The binder in this design run covers a patch near the N-terminus of a bacterial BrnT family toxin: a short helix, the loops on either side of it and the start of the next helix. Small alanine, valine and glycine residues share this surface with long, positively charged arginines.

The target's sequence is: MEKITRFEWDARNVGHIARHGVRPEETEEAFFGGPLFRRARKSLKAVFGRTDAGRYLFVVFVVKPGGVVRVVTARDMTAAERRYYRRDKEGLRDAEERVAGV

The binder is a nanobody (VHH), and it starts as: QVQLVESGGGVVQAGGSLRLSCAASGSTSNIDAMAWYRQAPGNVRRLVAAIASRNGYTNYEDSVRGRFTISRDNAENTVSLQMNSLKPEDTAIYYCNVALADYDGSGDDDSWGQGTQVTVSS

Residues are numbered sequentially along each chain, not by an antibody scheme. Every substitution is in the binder, whose three variable loops are called CDR1, CDR2 and CDR3. Each variant is made from, and compared with, the best design so far, here called the working design. All structures and effects come from computational prediction, and none has been confirmed by experiment.

The first variant, D32E in CDR1, is predicted to leave binding about the same. D32 lies against target R19 and forms a salt bridge with it, a close pairing of opposite charges. Glutamate, one carbon longer, keeps that bridge, touches target G15 and forms a hydrogen bond with the backbone of target H16. The extra contacts bring no clear gain, so D32 stays.

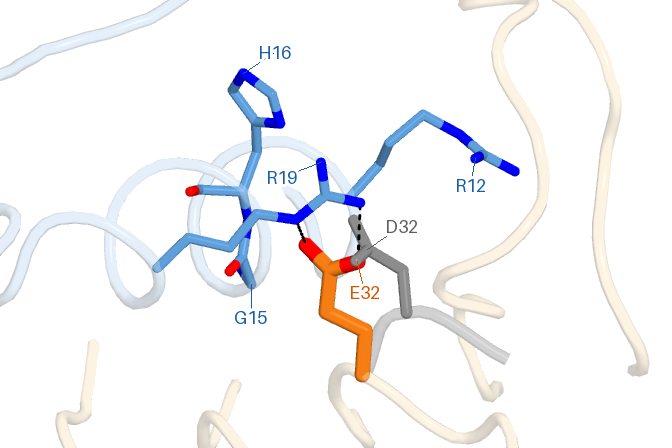
D32E near target R12, G15, H16 and R19, with the old side chain in gray, the new one in orange and target residues in blue. In every panel, a dashed line is a polar contact in that particular model; the description keeps to bonds found in a majority of the models.

Combining Y57S and N59G in CDR2 with A99Q in CDR3 is predicted to weaken binding. In the working design, Y57 rests on target A18, V22 and R23, N59 on target P24, and A99 on target A11 and R12. The variant cannot be placed reliably on the target, so its contacts are unknown. Lost surface in CDR2 or added bulk at position 99 could be responsible, and none of the three is kept.

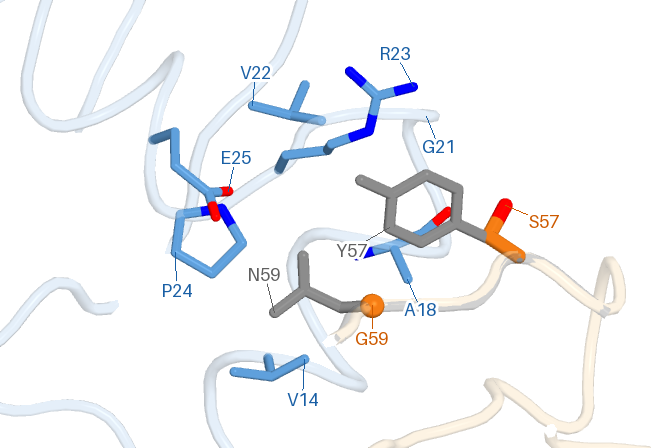
Y57S and N59G, overlaid on the earlier design's pose, with target V14, A18 and G21 through E25.

L100T, in CDR3, has no clear effect on predicted binding. Leucine and threonine both only graze target R12, which suggests that this side chain contributes little. A hydrogen bond from the binder's framework residue Y37 to the backbone of target A11 disappears without evident cost. The working design is unchanged.

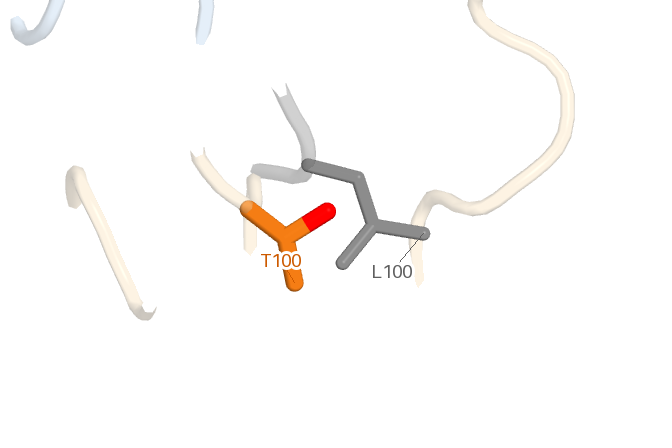
L100T, with no target residue close enough to draw.

Three CDR3 substitutions together, Y103D, D108Q and D110E, are predicted to strengthen binding greatly. Position 103 has no steady contact before or after, position 108 loses a glancing touch with target R12, and position 110 loses its salt bridge to the same arginine. Elsewhere, binder Y37 comes to rest against target D10. These contacts do not explain so large a gain, and no single substitution can take the credit. All three enter the working design.

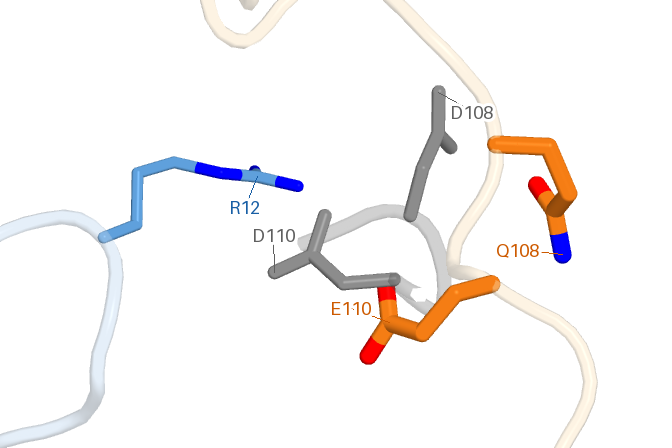
D110E and D108Q, shown with target R12.

With D32A in CDR1, R54L in CDR2 and G105A in CDR3, predicted binding holds about level. Alanine at 32 gives up the salt bridge to target R19 and keeps only a faint touch on target G15. Where R54 leaned on target R19, leucine merely brushes target A18 and R19. Meanwhile position 105, previously without a steady contact, meets target H16 and makes a backbone hydrogen bond to target R70. Gains may be offsetting losses, and the variant is not carried forward.

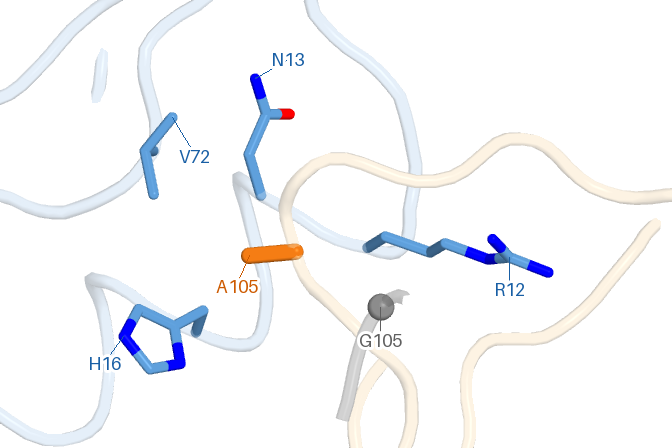
G105A with target R12, N13, H16 and V72, the old binder overlaid on the new pose.

The variant carrying N59W, A99L and G105Y is predicted to weaken binding sharply. Beforehand, N59 sits against target W9 and P24, A99 sits against target A11 and R12, and G105 has no regular partner. Afterward, no dependable binding arrangement emerges. Every substitution adds bulk, so crowding is a reasonable guess, though it cannot be traced to one site. The variant is dropped.

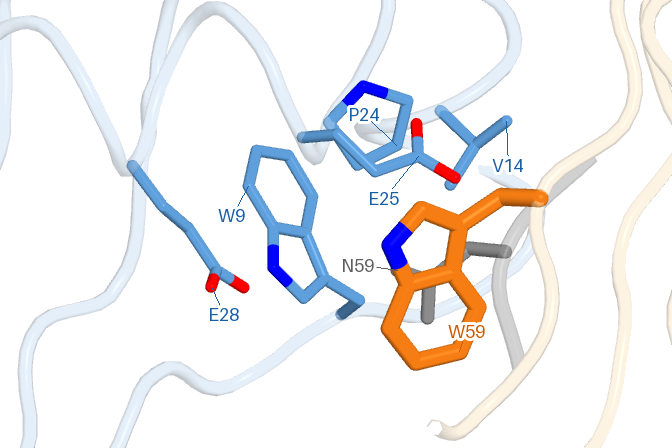
N59W among target W9, V14, P24, E25 and E28.

T58W, in CDR2, makes little difference to predicted binding. Threonine hardly reaches target P24, and the much larger tryptophan does no more. Neighboring side chains in an extended strand tend to point in opposite directions, so position 58 may face away while 57 and 59 face the target. T58 is retained.

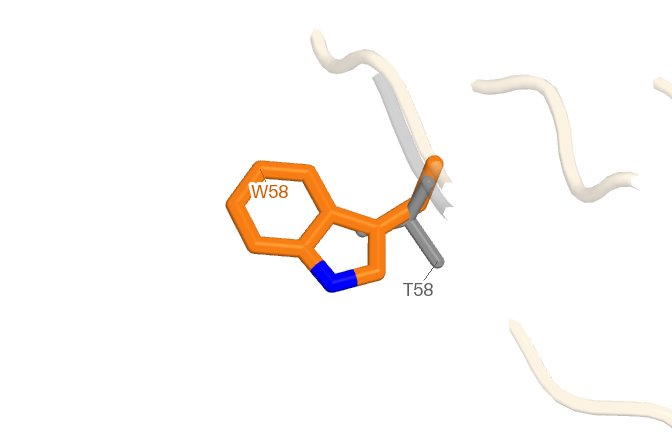
T58W, with no target residue near enough to be shown.

D102S, in CDR3, is predicted to strengthen binding. Although D102 paired with target R12 in the starting design, it has no steady contact by this stage, and neither does serine. The changes are elsewhere: binder D109 gains a salt bridge to target R12, and binder Y37 loses its contact with target D10. Removing a charge from this very acidic loop may let it settle with D109 facing the arginine. S102 joins the working design.

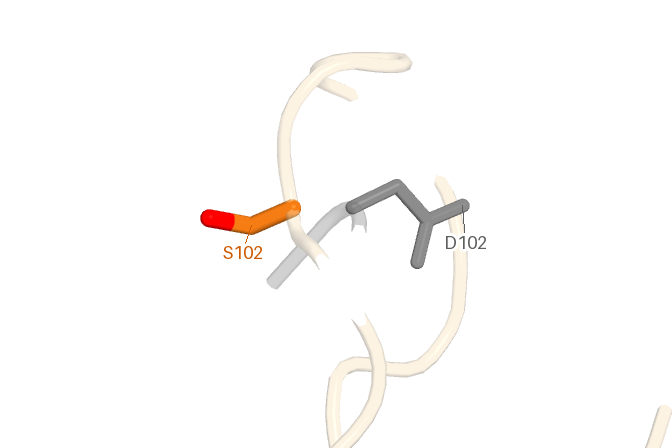
D102S, with no target residue within drawing range.

Tried on this updated background, D32E again leaves predicted binding essentially unchanged. Aspartate pairs with target R19, while glutamate bridges to both R12 and R19 and touches G15 on the target. The backbone of binder L100 also gains a hydrogen bond to target R12. A longer list of contacts need not mean a better interface, perhaps because a more flexible side chain costs more to hold still. D32 remains.

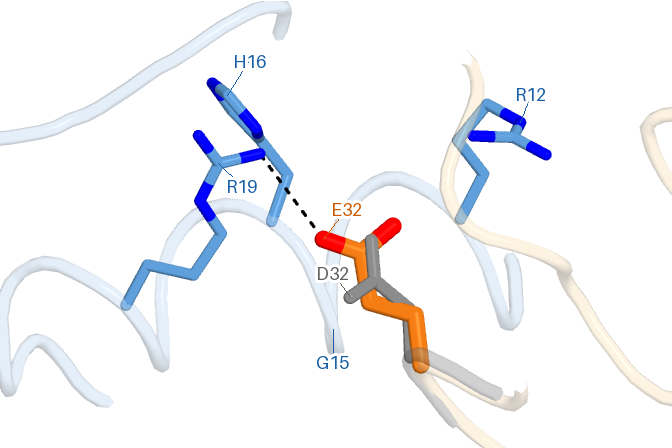
D32E alongside target R12, G15, H16 and R19.

Y57V is predicted to weaken binding substantially. The tyrosine spreads across target A18, G21, V22 and R23, where the helix turns into a loop, whereas valine reaches only R23. The binder shifts on the target, and its N55 loses a hydrogen bond to the backbone of target A18. Hydrophobicity alone seems insufficient here, since a short, branched side chain cannot cover what a broad ring does. The working design keeps Y57.

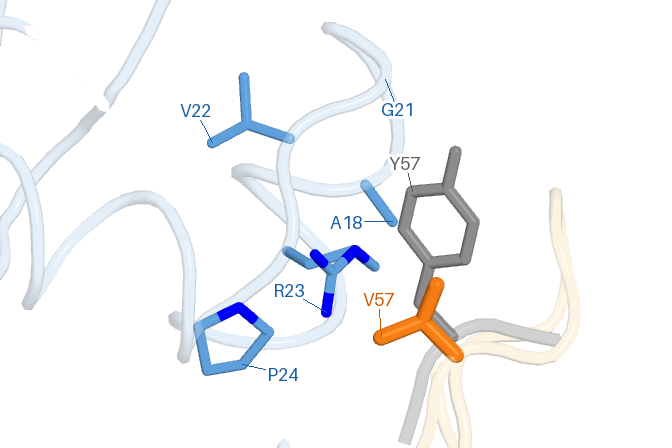
Y57V with target A18, G21, V22, R23 and P24.

For A99N, the prediction is much weaker binding. Asparagine touches the same target residues as alanine, A11 and R12, so the contacts alone do not account for the loss. One inference is that the space against the start of the helix is tight, and a larger, polar amide fits poorly and finds no hydrogen-bond partner. A99 stays in place.

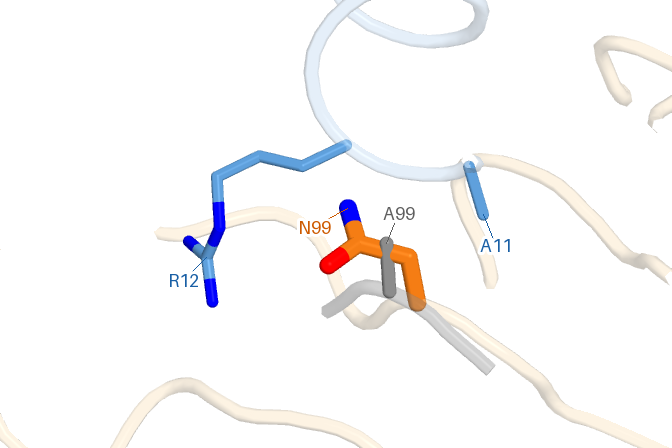
A99N beside target A11 and R12.

N55M, in CDR2, is predicted to strengthen binding. Asparagine's hydrogen bond to the backbone of target A18 is lost, and methionine only skims that residue. Its neighbors gain contacts, however: binder A52 now meets target V14, and binder R54 meets target A18. The benefit may come from CDR2 fitting more closely along the helix, enough to outweigh the hydrogen bond. M55 becomes part of the working design.

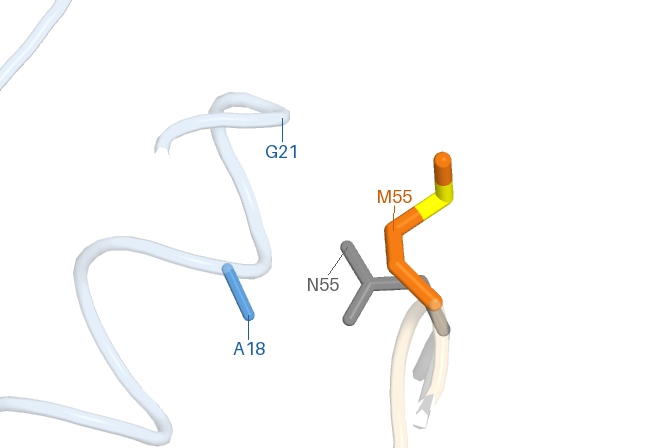
N55M near target A18 and G21.

Y57R brings a large drop in predicted binding. In place of tyrosine's defined seat on target A18, G21, V22 and R23, the variant has no trustworthy placement. Arginine is long but lacks the aromatic ring, and it would bring a positive charge near target R23. Either difference could matter, and the substitution is discarded.

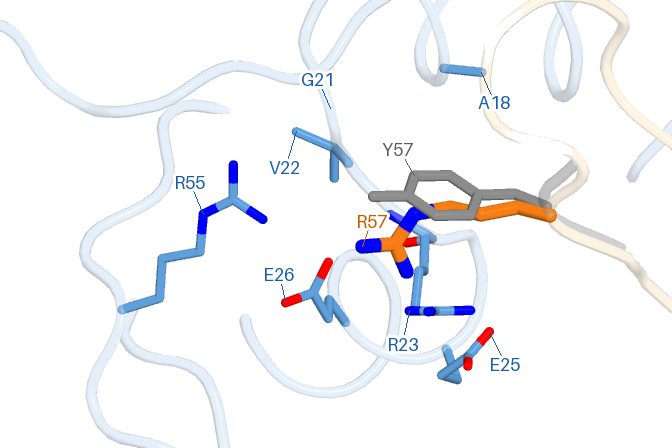
R57 of the Y57R variant, overlaid on the earlier design's pose, with target A18, G21, V22, R23, E25, E26 and R55.

R54T is predicted to bind about as well as the working design. The arginine rests on target A18, and threonine keeps that contact while adding target R19. In CDR3, D109 gains a backbone hydrogen bond to target R12, while E110 loses a salt bridge that it has by now formed with that residue. Position 54 appears not to require a long, positive side chain, but with no gain to show, R54 stays.

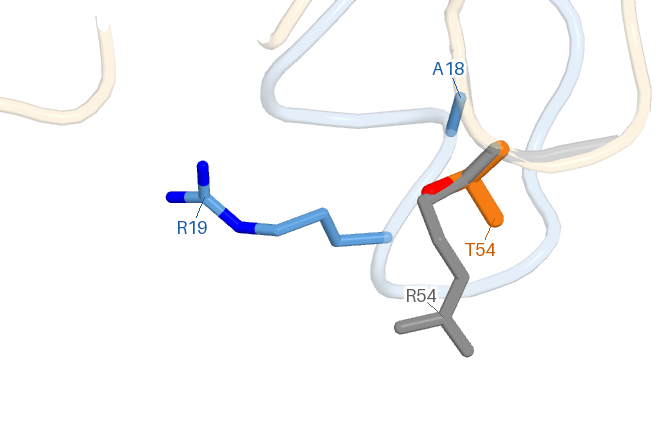
R54T next to target A18 and R19.

Together, A33S in CDR1 and A99T and D109A in CDR3 are predicted to weaken binding markedly. Serine keeps position 33 against target A11 and adds a hydrogen bond to its backbone, and threonine at 99 still touches target A11 and R12. Alanine at 109 forfeits the salt bridge to target R12, although the backbone of binder Q108 gains a hydrogen bond there. Binder A52 and R54 also lose their contacts with target V14 and A18. The missing charge and the larger residue at 99 are both plausible causes, which this variant cannot separate. It is set aside.

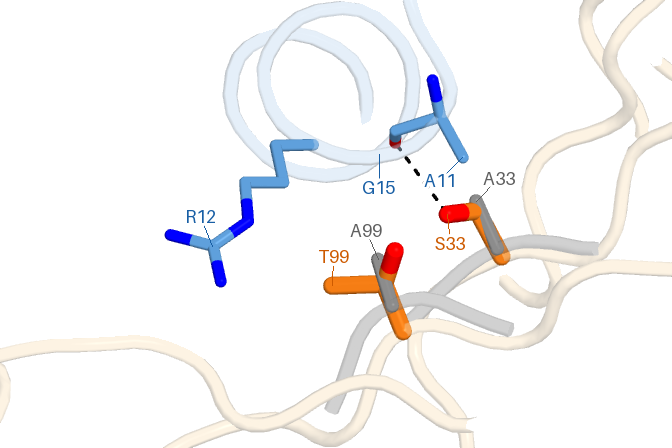
A33S and A99T with target A11, R12 and G15.

Y57K is predicted to weaken binding severely. It removes the ring that covers target A18, G21, V22 and R23, and the binder's position becomes uncertain. Lysine and arginine share a positive charge, but neutral valine also fares badly, so loss of the broad tyrosine side chain is the simplest explanation for all three. Y57 is kept.

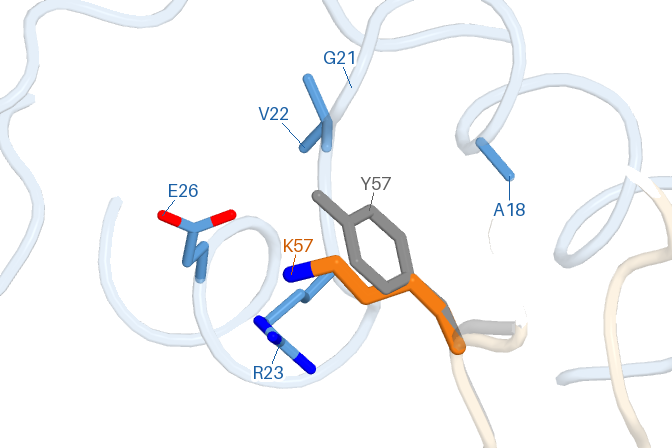
Y57K, overlaid on the earlier design's pose, with target A18, G21, V22, R23 and E26.

A variant with D32H, R54F and N97R, one in each CDR, is predicted to bind far more weakly. In the working design, D32 touches target G15 and pairs with target R19, R54 lies on target A18, and N97 just reaches target A11. The variant yields no reliable complex to compare. Removing an acid and introducing an arginine near an arginine-bearing helix could be unfavorable, as could the new rings, but the effects are entangled. None is adopted.

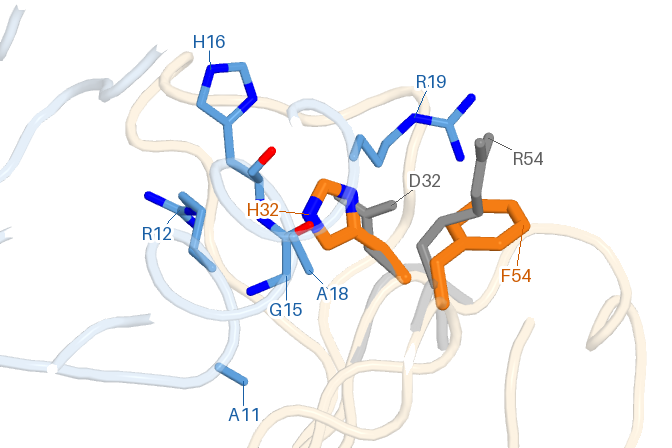
D32H and R54F with target A11, R12, G15, H16, A18 and R19.

D32G is predicted to weaken binding by a wide margin. Glycine loses the salt bridge to target R19 and most of the contact with target G15. Binder R54 also leaves target A18, while binder A35 gains a contact with target A11. Besides removing the charge, glycine may make CDR1 more flexible. The working design holds on to D32.

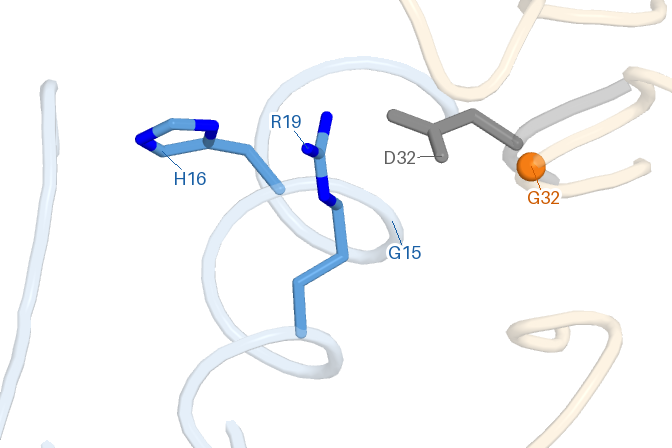
D32G near target G15, H16 and R19.

With D32Q, predicted binding weakens, though less drastically than with glycine. Glutamine preserves the contact with target G15 but cannot form the salt bridge to target R19, and new packing of binder D109 against target R12 does not make up the difference. Since the similarly sized glutamate was tolerated in earlier designs, negative charge appears to be what matters. D32A lost that charge without a net penalty, but its companion substitutions may have compensated. D32 stays.

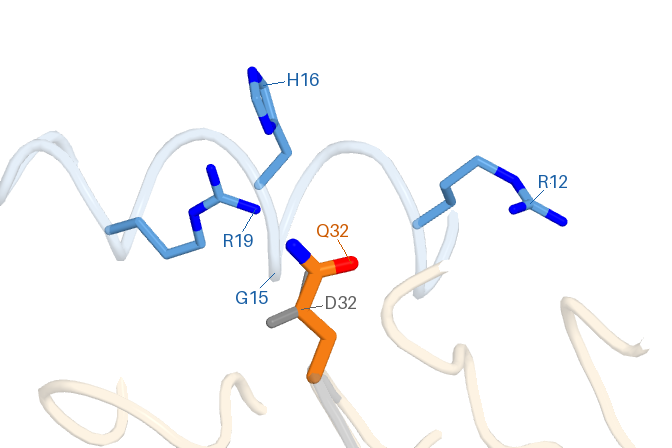
D32Q with target R12, G15, H16 and R19.

The best design overall is therefore the one established by N55M, which also carries D102S, Y103D, D108Q and D110E. It is predicted to bind far more strongly than the starting nanobody, and its interface is modelled with confidence.

Its sequence is: QVQLVESGGGVVQAGGSLRLSCAASGSTSNIDAMAWYRQAPGNVRRLVAAIASRMGYTNYEDSVRGRFTISRDNAENTVSLQMNSLKPEDTAIYYCNVALASDDGSGQDESWGQGTQVTVSS

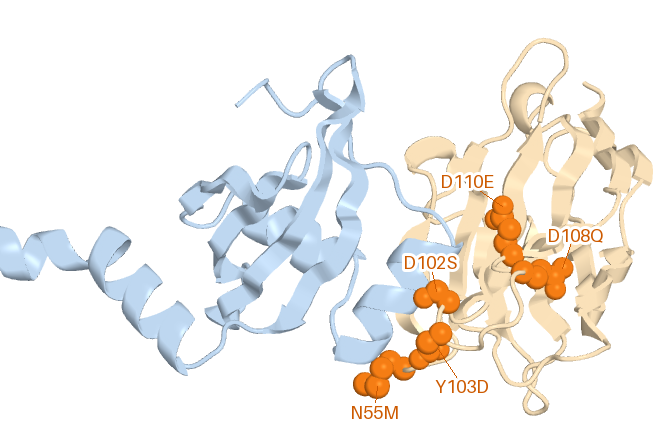
The whole final complex, with the target in pale blue, the binder in pale orange and side chains that differ from the start as orange spheres.

Against this target, the predictions favor a close fit over the helix's small residues, with acidic side chains to meet its arginines. Binder position 57 is best served by tyrosine lying across target A18 and G21 through R23, although other aromatic residues were not tried. Position 99 favors a small alanine against target A11 and R12. Position 32 favors aspartate or glutamate for target R19, while D109 and E110 pair with target R12 in the final model.

Other binder residues complete the modelled interface without having been tested singly: A33 and Y37 at target A11, L47 at target W9 and D10, A50 and A52 at target V14, and N59 at target W9 and P24. Binder R46 sits near the like-charged target R6, a possible liability that remains unexplored. Positions 54, 58 and 100 each tolerate the single substitution tried there.

The predicted gains come from methionine at 55, serine at 102 and the combined changes at 103, 108 and 110, and they may work by adjusting how the loops sit. The predictions thus favor tuning the loops around the main contacts while leaving those contacts intact. They argue against a small or positively charged residue at 57, against anything bulkier than alanine at 99, and against removing the negative charge at 32 with nothing to compensate.